A nanobody against an SRPBCC domain-containing protein

A binding site that mixes hydrophobic side chains with charges and exposed backbone poses a double problem: a partner must cover the nonpolar surface while compensating the polar groups for the water they lose. The site considered here, on an SRPBCC domain-containing protein from Alphaproteobacteria, spreads such a mixture across strands, helices and loops. All structures and effects described are computed predictions for the interface, not measurements.

Target: MPANPNATSSGYILDRPANTIRFERDFDGSPDQSFQAWTRPEHVTQWWDATGKPLLRCDIDLRVGGKFAFVAQDHPEMPFAGVYREIVPGERLIFDAIGAIGRVTWEKRGPGTHMVVEIACASAEQMEQFVQAGVHAGTSTTLDNLVRHLGKNEAALSA

Starting nanobody: QVQLQESGGGLVQPGGSLRLSCAASGFTLSSYSLSWVRQAPGEGREWVSSIIPGSDWTYYDDSVKGRFTIARDNVKNTLYLLMDSLKSDDTAVYYCTTGNSFFGYLLGQQVWGQGTQVTVSS

The predicted pose of the binder on its target:
């Protein structure tokens, strides 16, 4: 394995002592552009599904305590749903889903941005269930889709 | 043995109402995400509604919102779909299913019922 964090070689790091799956990405856009891509339904629908297909449905109530639900074309019976816990535009987005915590943070690095995404599982058992289901590899692909989306949509996200 | 069994389907006129039931045996529904899914002849499966663990989370497809209500009775270990203002487009086999997912990934074994036919015709 590379000596670097595994974010660039495999796209994720399994931190089992912390029950956490961590992803790191660098991109040329701003933290605010990525925040908008995570929180505007017209953008989320384009990049969220690891297969690259648009979502059938993307509902977002962007407020603390607000709910979200994403319905993929290939798995309409399994909406991904959760509740926003913390929303700090361009800095931090935290949400709950099925007992796990999703955390997205952004830090400016020169003209670009360093994004960290963490899935903090409720237990070691939940983490192993996520790994067995492929959540780590699938989320890594999803985040690659996001980075491509940011590059393709720079003008729209800059408005 | 873990099973789901749907009931309550039938033939009804447009504008009518039906209540579908999904009885669980061999496991407790309250810790699972629960969904109704329907399938018309020759078509793919269409998600209808879900209820998520944590009692205040229900979601509906836009085509049924305001007309259908999903509900869970933990005492009877049964999931319901209350359907009002039925339309011909609601004609389908209705299935209930369980499972928890994250990013669309099923976490553990998904359980499906056998389905119940709903036919809306004049």
């Amino acid at each position: 394995m590379p000596a670097n964090p595994n974010a660039t070689s495999s796209g994720y790091i399994l931190d089992r002592p912390a029950n956490t799956i961590r992803f790191e990405r660098d991109f040329d856009g701003s933290p605010d552009q990525s925040f908008q891509a995570w929180t505007r339904p017209e953008h989320v629908t384009q990049w969220w599904d690891a297969t690259g297909k648009p979502l059938l449905r993307c509902d977002i109530d962007l407020r603390v305590g607000g709910k979200f639900a994403f319905v993929a074309q290939d798995h309409p019976e399994m909406p991904f749903a959760g509740v926003y816990r913390e929303i700090v535009p361009g800095e931090r987005l935290i949400f709950d889903a099925i007992g796990a915590i999703g955390r997205v943070t952004w830090e400016k690095r020169g003209p670009g941005t360093h994004m960290v995404v963490e899935i903090a599982c409720a237990s070691a058992e939940q983490m192993e269930q996520f790994v067995q289901a492929g959540v780590h590899a699938g989320t890594s692909t999803t985040l690659d889709n996001l980075v491509r989306h940011l590059g393709k949509n720079e003008a729209a996200l800059s408005a | 043995q873990v099973q789901l069994q749907e009931s309550g389907g039938g033939l009804v006129q447009p504008g009518g109402s039906l209540r579908l039931s999904c009885a669980a045996s061999g496991f407790t529904l309250s810790s699972y995400s629960l969904s109704w899914v329907r399938q018309a002849p020759g078509e793919g499966r269409e998600w209808v509604s879900s209820i998520i663990p944590g009692s205040d989370w229900t979601y509906y497809d836009d085509s049924v919102k305001g007309r259908f209500t999903i509900a869970r009775d933990n005492v009877k270990n049964t999931l319901y779909l209350l359907m009002d203002s039925l339309k011909s487009d609601d004609t389908a086999v209705y299935y209930c299913t369980t499972g928890n997912s994250f990013f669309g990934y099923l976490l553990g074994q998904q359980v499906w019922g056998q389905g119940t036919q709903v036919t809306v015709s004049s």

Residues are numbered sequentially along each chain, not by an antibody convention. Each design is made from, and compared with, the best one so far, called the template. At first this is the starting nanobody.

The substitution F103->G, in the binder's CDR3 loop, is predicted to destabilize the complex. The phenyl ring rests against target W48, F80 and T139, whereas glycine only grazes the target, and neighboring binder F102 loses contact with target A97 and F130. Lost hydrophobic packing is a likely cost in this setting, and the template stands.

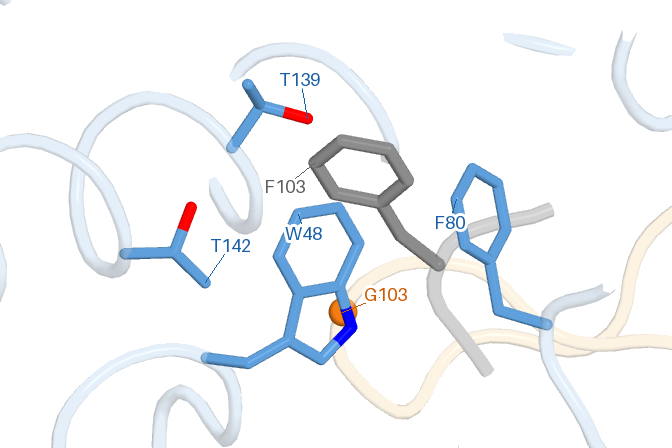
F103->G, with the old side chain in gray, the new residue in orange, and target W48, F80, T139 and T142 in blue. Here and below, any dashes link polar atoms that lie close in one sampled model; only those that persist from model to model count as bonds in the text.

Combining S50->G in CDR2 with Y105->L in CDR3 is predicted to be tolerated, without benefit. Binder position 50 gives up a marginal contact with target P79, and leucine keeps the tyrosine's contacts with target G134 and V135 but not G138. New contacts from binder I52 and T58 to target A69 and R57, respectively, may offset these losses. Neither substitution is kept.

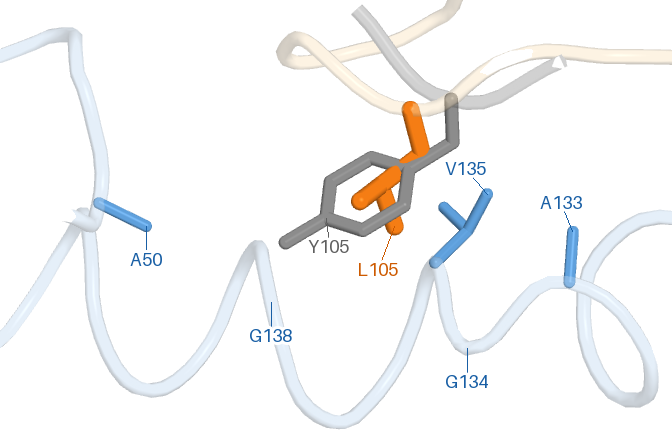
Y105->L beside target G134, V135 and G138.

A design with Y59->W in CDR2 and F102->M in CDR3 is expected to reduce affinity. The tryptophan extends from target A69 to K67 and F68. Binder F102 occupies a hydrophobic pocket formed by target F80, A97, I98, A100, I119, F130 and V135, and methionine misses both alanines. Poorer filling may be responsible, although the two effects cannot be separated. Both substitutions are dropped.

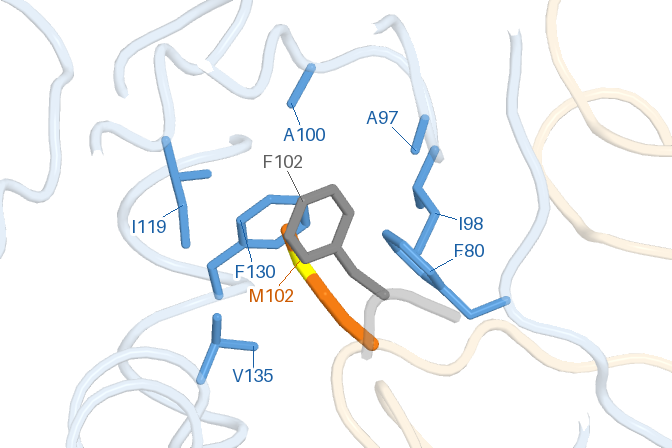
F102->M among target F80, A97, I98, A100, I119, F130 and V135.

In CDR1, S35->D is predicted to be severely damaging and is rejected. The serine hydrogen-bonds to the backbone of target E77, while the aspartate variant cannot be placed reliably on the target. Plausibly, a carboxylate both disrupts that bond and repels the glutamate.

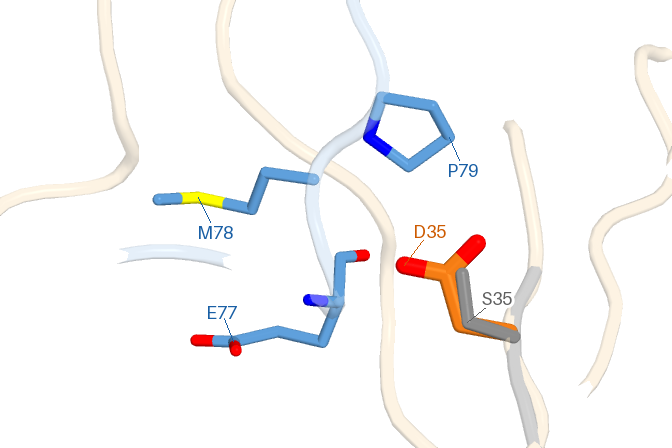
S35->D, superimposed on the template's pose, near target E77, M78 and P79.

Together, I52->E in CDR2 and L106->H in CDR3 are expected to hurt. Glutamate trades a faint contact with target A81 for packing against I98, and histidine, like leucine, meets target M78. Binder D61 also gains a salt bridge to target R57. Placing polar groups against nonpolar side chains may outweigh such gains, and the template is unchanged.

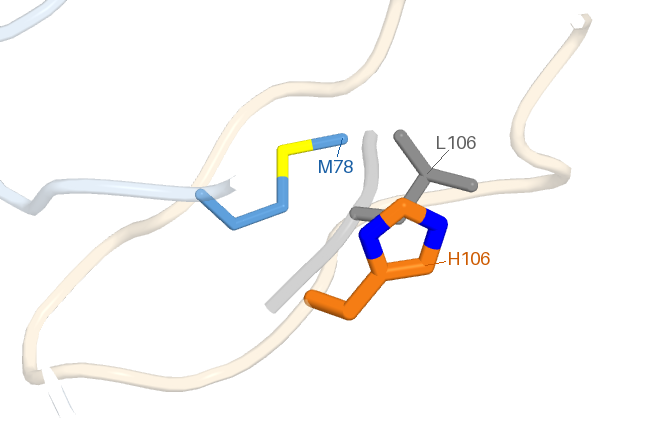
L106->H next to target M78.

The substitution F102->S is predicted to be harmful. Of the pocket residues that surround the ring, serine reaches only target V135. A small polar side chain presumably leaves this hydrophobic space unfilled, so phenylalanine stays.

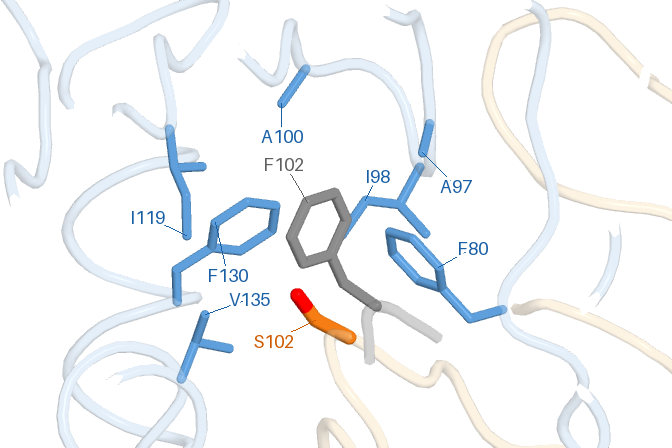
F102->S amid target F80, I98, I119, F130 and V135.

Shortening a CDR3 side chain by L107->V is predicted to stabilize the complex. Leucine lies against target F130, and valine keeps that contact while adding Q129. Its compact, branched shape may sit better against this target helix. The design becomes the template.

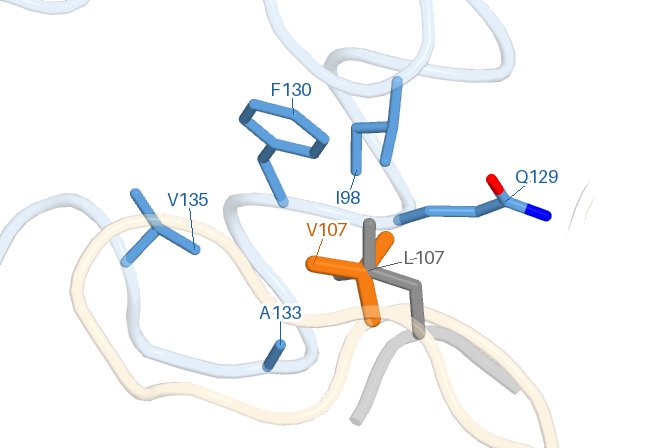
L107->V with target I98, Q129, F130, A133 and V135.

Also in CDR3, N100->R is expected to enhance affinity. Both side chains lean on target I98, so the local contact does not explain the gain. Elsewhere, binder I52 meets target A69, and the backbones of binder G54 and T58 hydrogen-bond to target K67 and R57, while binder S35 and T97 release target E77. The benefit may come from closer seating of CDR2. R100 is carried forward.

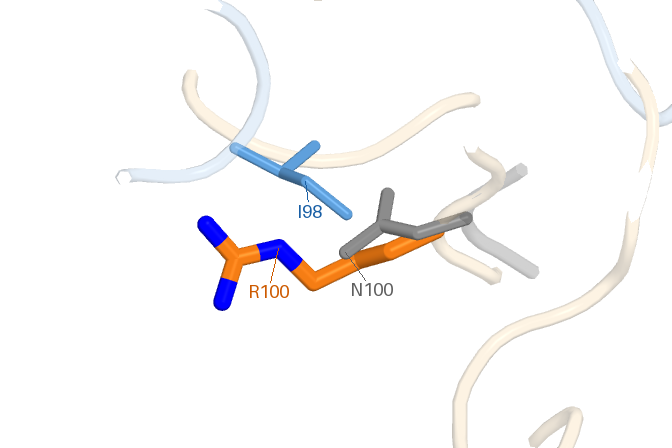
N100->R alongside target I98.

The pair F102->W and Q110->R, both in CDR3, is predicted to be harmless but no improvement. Tryptophan retains the phenylalanine's pocket contacts and adds target F95 and G102. Arginine turns a glancing contact with target E77 into packing and a hydrogen bond to its backbone. Binder F103, however, loses target F95, which suggests that the adjacent rings compete for space. The pair is not adopted.

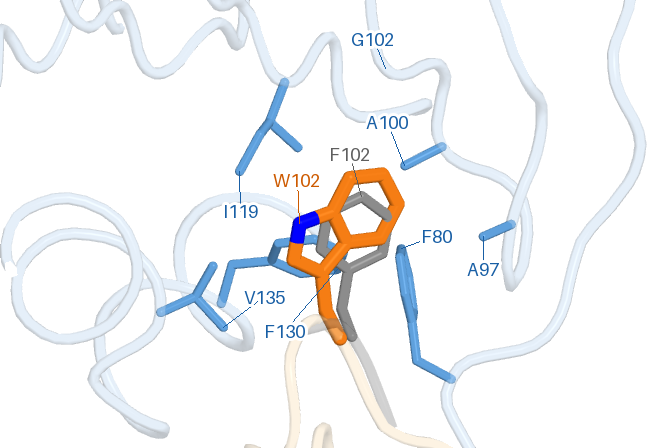
F102->W surrounded by target F80, A97, A100, G102, I119, F130 and V135.

The pair F102->W and F103->G is predicted to be advantageous. Tryptophan again extends to target F95 and G102, while glycine gives up the ring's packing with target W48, F80, F95 and T139. Since F103->G is unfavorable beside binder F102 in the starting nanobody, the positions appear coupled: glycine may give the larger indole room to settle. Both substitutions enter the template.

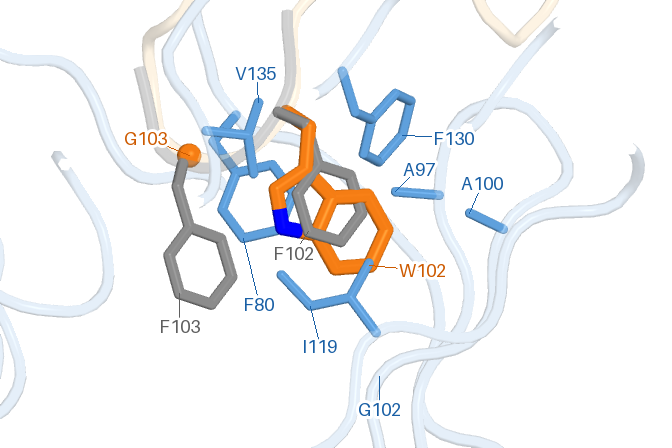
F102->W and F103->G with target F80, A97, A100, G102, I119, F130 and V135.

On this template, W102->M is predicted to destabilize the complex greatly. Methionine holds target F80, I98, I119 and V135 but loses F95, A97, A100, G102 and F130, and binder Y105 and V107 shed contacts too. A slender, flexible chain apparently cannot replace the broad indole, even though binder S35 regains its bond to target E77. Tryptophan is retained.

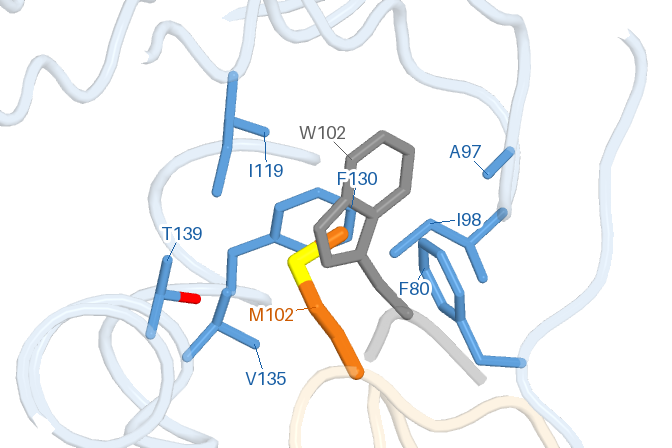
W102->M among target F80, A97, I98, I119, F130 and V135.

The CDR1 substitution S31->M is expected neither to help nor to hurt. Neither side chain makes a lasting contact with the target, which probably accounts for the indifference. The template keeps serine.

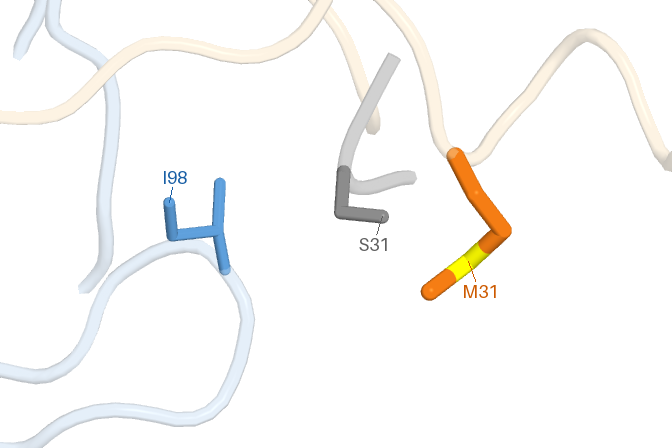
S31->M shown with target I98.

Introducing S50->F and R100->Y together is predicted to be very harmful. Phenylalanine presses on target P79 and A81, where serine only brushes P76 and E77. Tyrosine keeps target I98 and adds F130, but lacks the hydrogen bond that arginine makes to the I98 backbone in this template. The nanobody shifts, and binder S33 and I52 lose target P79. Either ring could be the cause, and both are discarded.

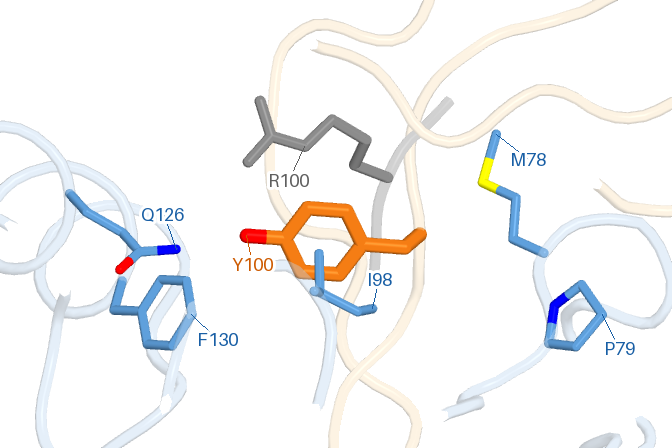
R100->Y near target M78, P79, I98 and F130.

Adding a methyl group in CDR1 through S33->T is expected to reduce affinity. Threonine preserves the serine's packing with target P79 but not its hydrogen bond to the backbone of target E77, and binder I52 parts from target A69. The branch may be awkward so close to the target loop, and serine remains.

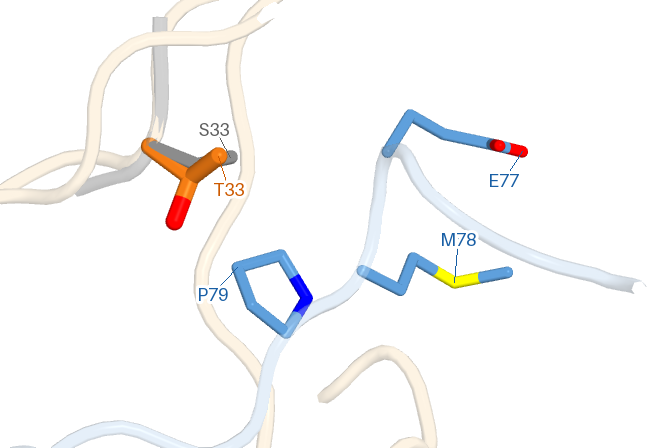
S33->T beside target E77, M78 and P79.

A design carrying L29->I in CDR1 and W102->F is predicted to be highly damaging. Binder position 29 has no persistent target contact in either form. Phenylalanine picks up target T139 but loses F95, A97, A100, G102 and F130, the nanobody moves, and binder G54 loses its backbone bond to target K67. The smaller ring is the likelier cause, though it is not tested alone. The template stands.

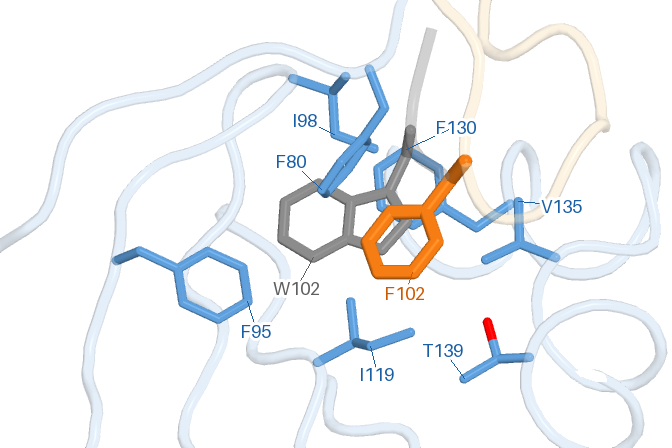
W102->F amid target F80, F95, I98, I119, F130, V135 and T139.

The substitutions W102->I and L106->F are jointly expected to reduce affinity sharply. Isoleucine reaches only target F80, I98, F130 and V135, and the new phenylalanine abandons the leucine's contact with target M78 to skim A133. An underfilled pocket and the lost methionine contact may both contribute. Neither change is kept.

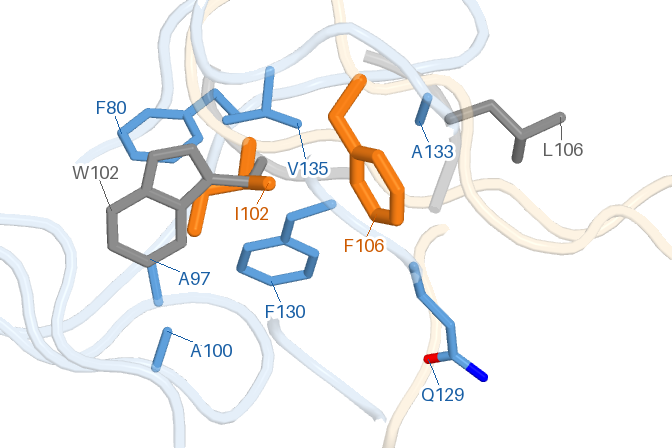
W102->I and L106->F with target F80, F130, A133 and V135.

Combining G54->N in CDR2 with Q110->R is predicted to be helpful. Asparagine preserves the glycine's backbone hydrogen bond to target K67. Where glutamine hardly reaches target E77, arginine bonds to its backbone and lies against both E77 and M78. Binder S35 and S50 gain hydrogen bonds to the backbones of target E77 and P76, while binder Y59 lets go of P76. A positive charge should suit this acidic loop, but Q110->R also appears in an earlier neutral pair, so neither substitution can take sole credit. Both join the template.

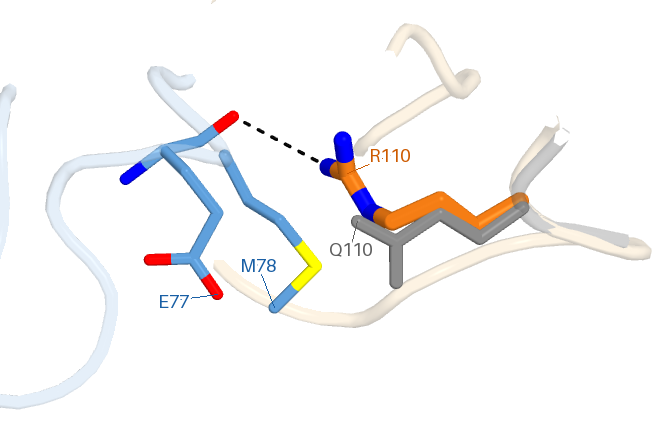
Q110->R next to target E77 and M78.

The substitution G103->M is predicted to destabilize the complex. Glycine scarcely meets target W48 and F80, whereas methionine packs against W48, T139 and T142. Binder Y105 gains contacts as well, though binder R110 loses its packing with target E77. The contacts alone do not explain the outcome, but it fits the idea that binder W102 needs a small neighbor. Glycine stays.

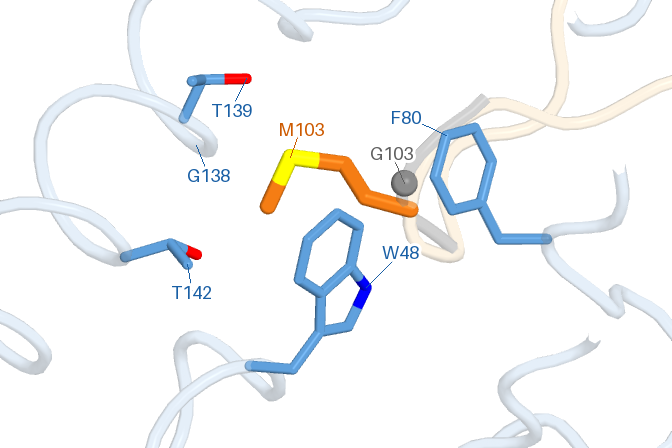
G103->M near target W48, F80, T139 and T142.

The best design overall therefore carries G54->N, N100->R, F102->W, F103->G, L107->V and Q110->R. It is predicted to form a much more stable complex than the starting nanobody, and its interface is modelled with confidence.

Final nanobody: QVQLQESGGGLVQPGGSLRLSCAASGFTLSSYSLSWVRQAPGEGREWVSSIIPNSDWTYYDDSVKGRFTIARDNVKNTLYLLMDSLKSDDTAVYYCTTGRSWGGYLVGQRVWGQGTQVTVSS

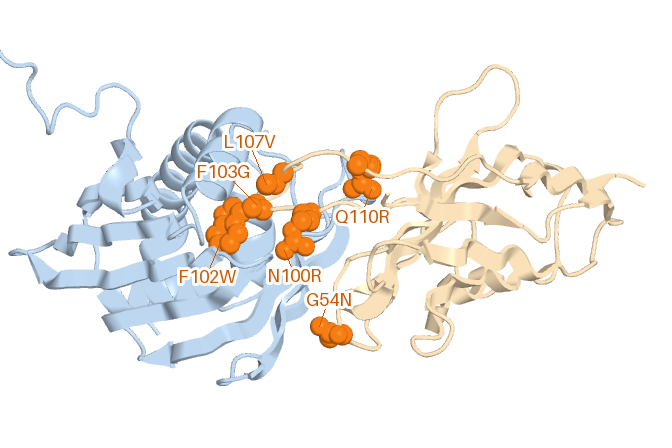
The final complex, with the target in pale blue, the binder in pale orange and the side chains that differ from the start as orange spheres.

Against this target, the predictions favor above all a large aromatic side chain in the pocket lined by target F80, F95, I98, I119, F130 and V135. Tryptophan at binder position 102 serves best when paired with glycine at 103. Around it, the favored binder places R100 on target I98, a compact V107 on target Q129 and F130, and L106 on target M78, while binder position 105 appears to accept either tyrosine or leucine.

At the target loop from P76 to P79, the predictions favor small serines at binder positions 33, 35 and 50, with hydrogen bonds to the target backbone and an arginine at 110 beside target E77. Binder I52, W57 and Y59 cover the target strands around A69, supported by a backbone bond from binder N54 to target K67 and a salt bridge from binder D62 to target R57. The designs that fare worse shrink the pocket residue, add bulk beside the tryptophan, put an acid near target E77, enlarge the serines facing the loop, or make binder positions 52 and 106 polar together. Added contact is not enough in itself: the predictions favor side chains that fit both the target and their own neighbors.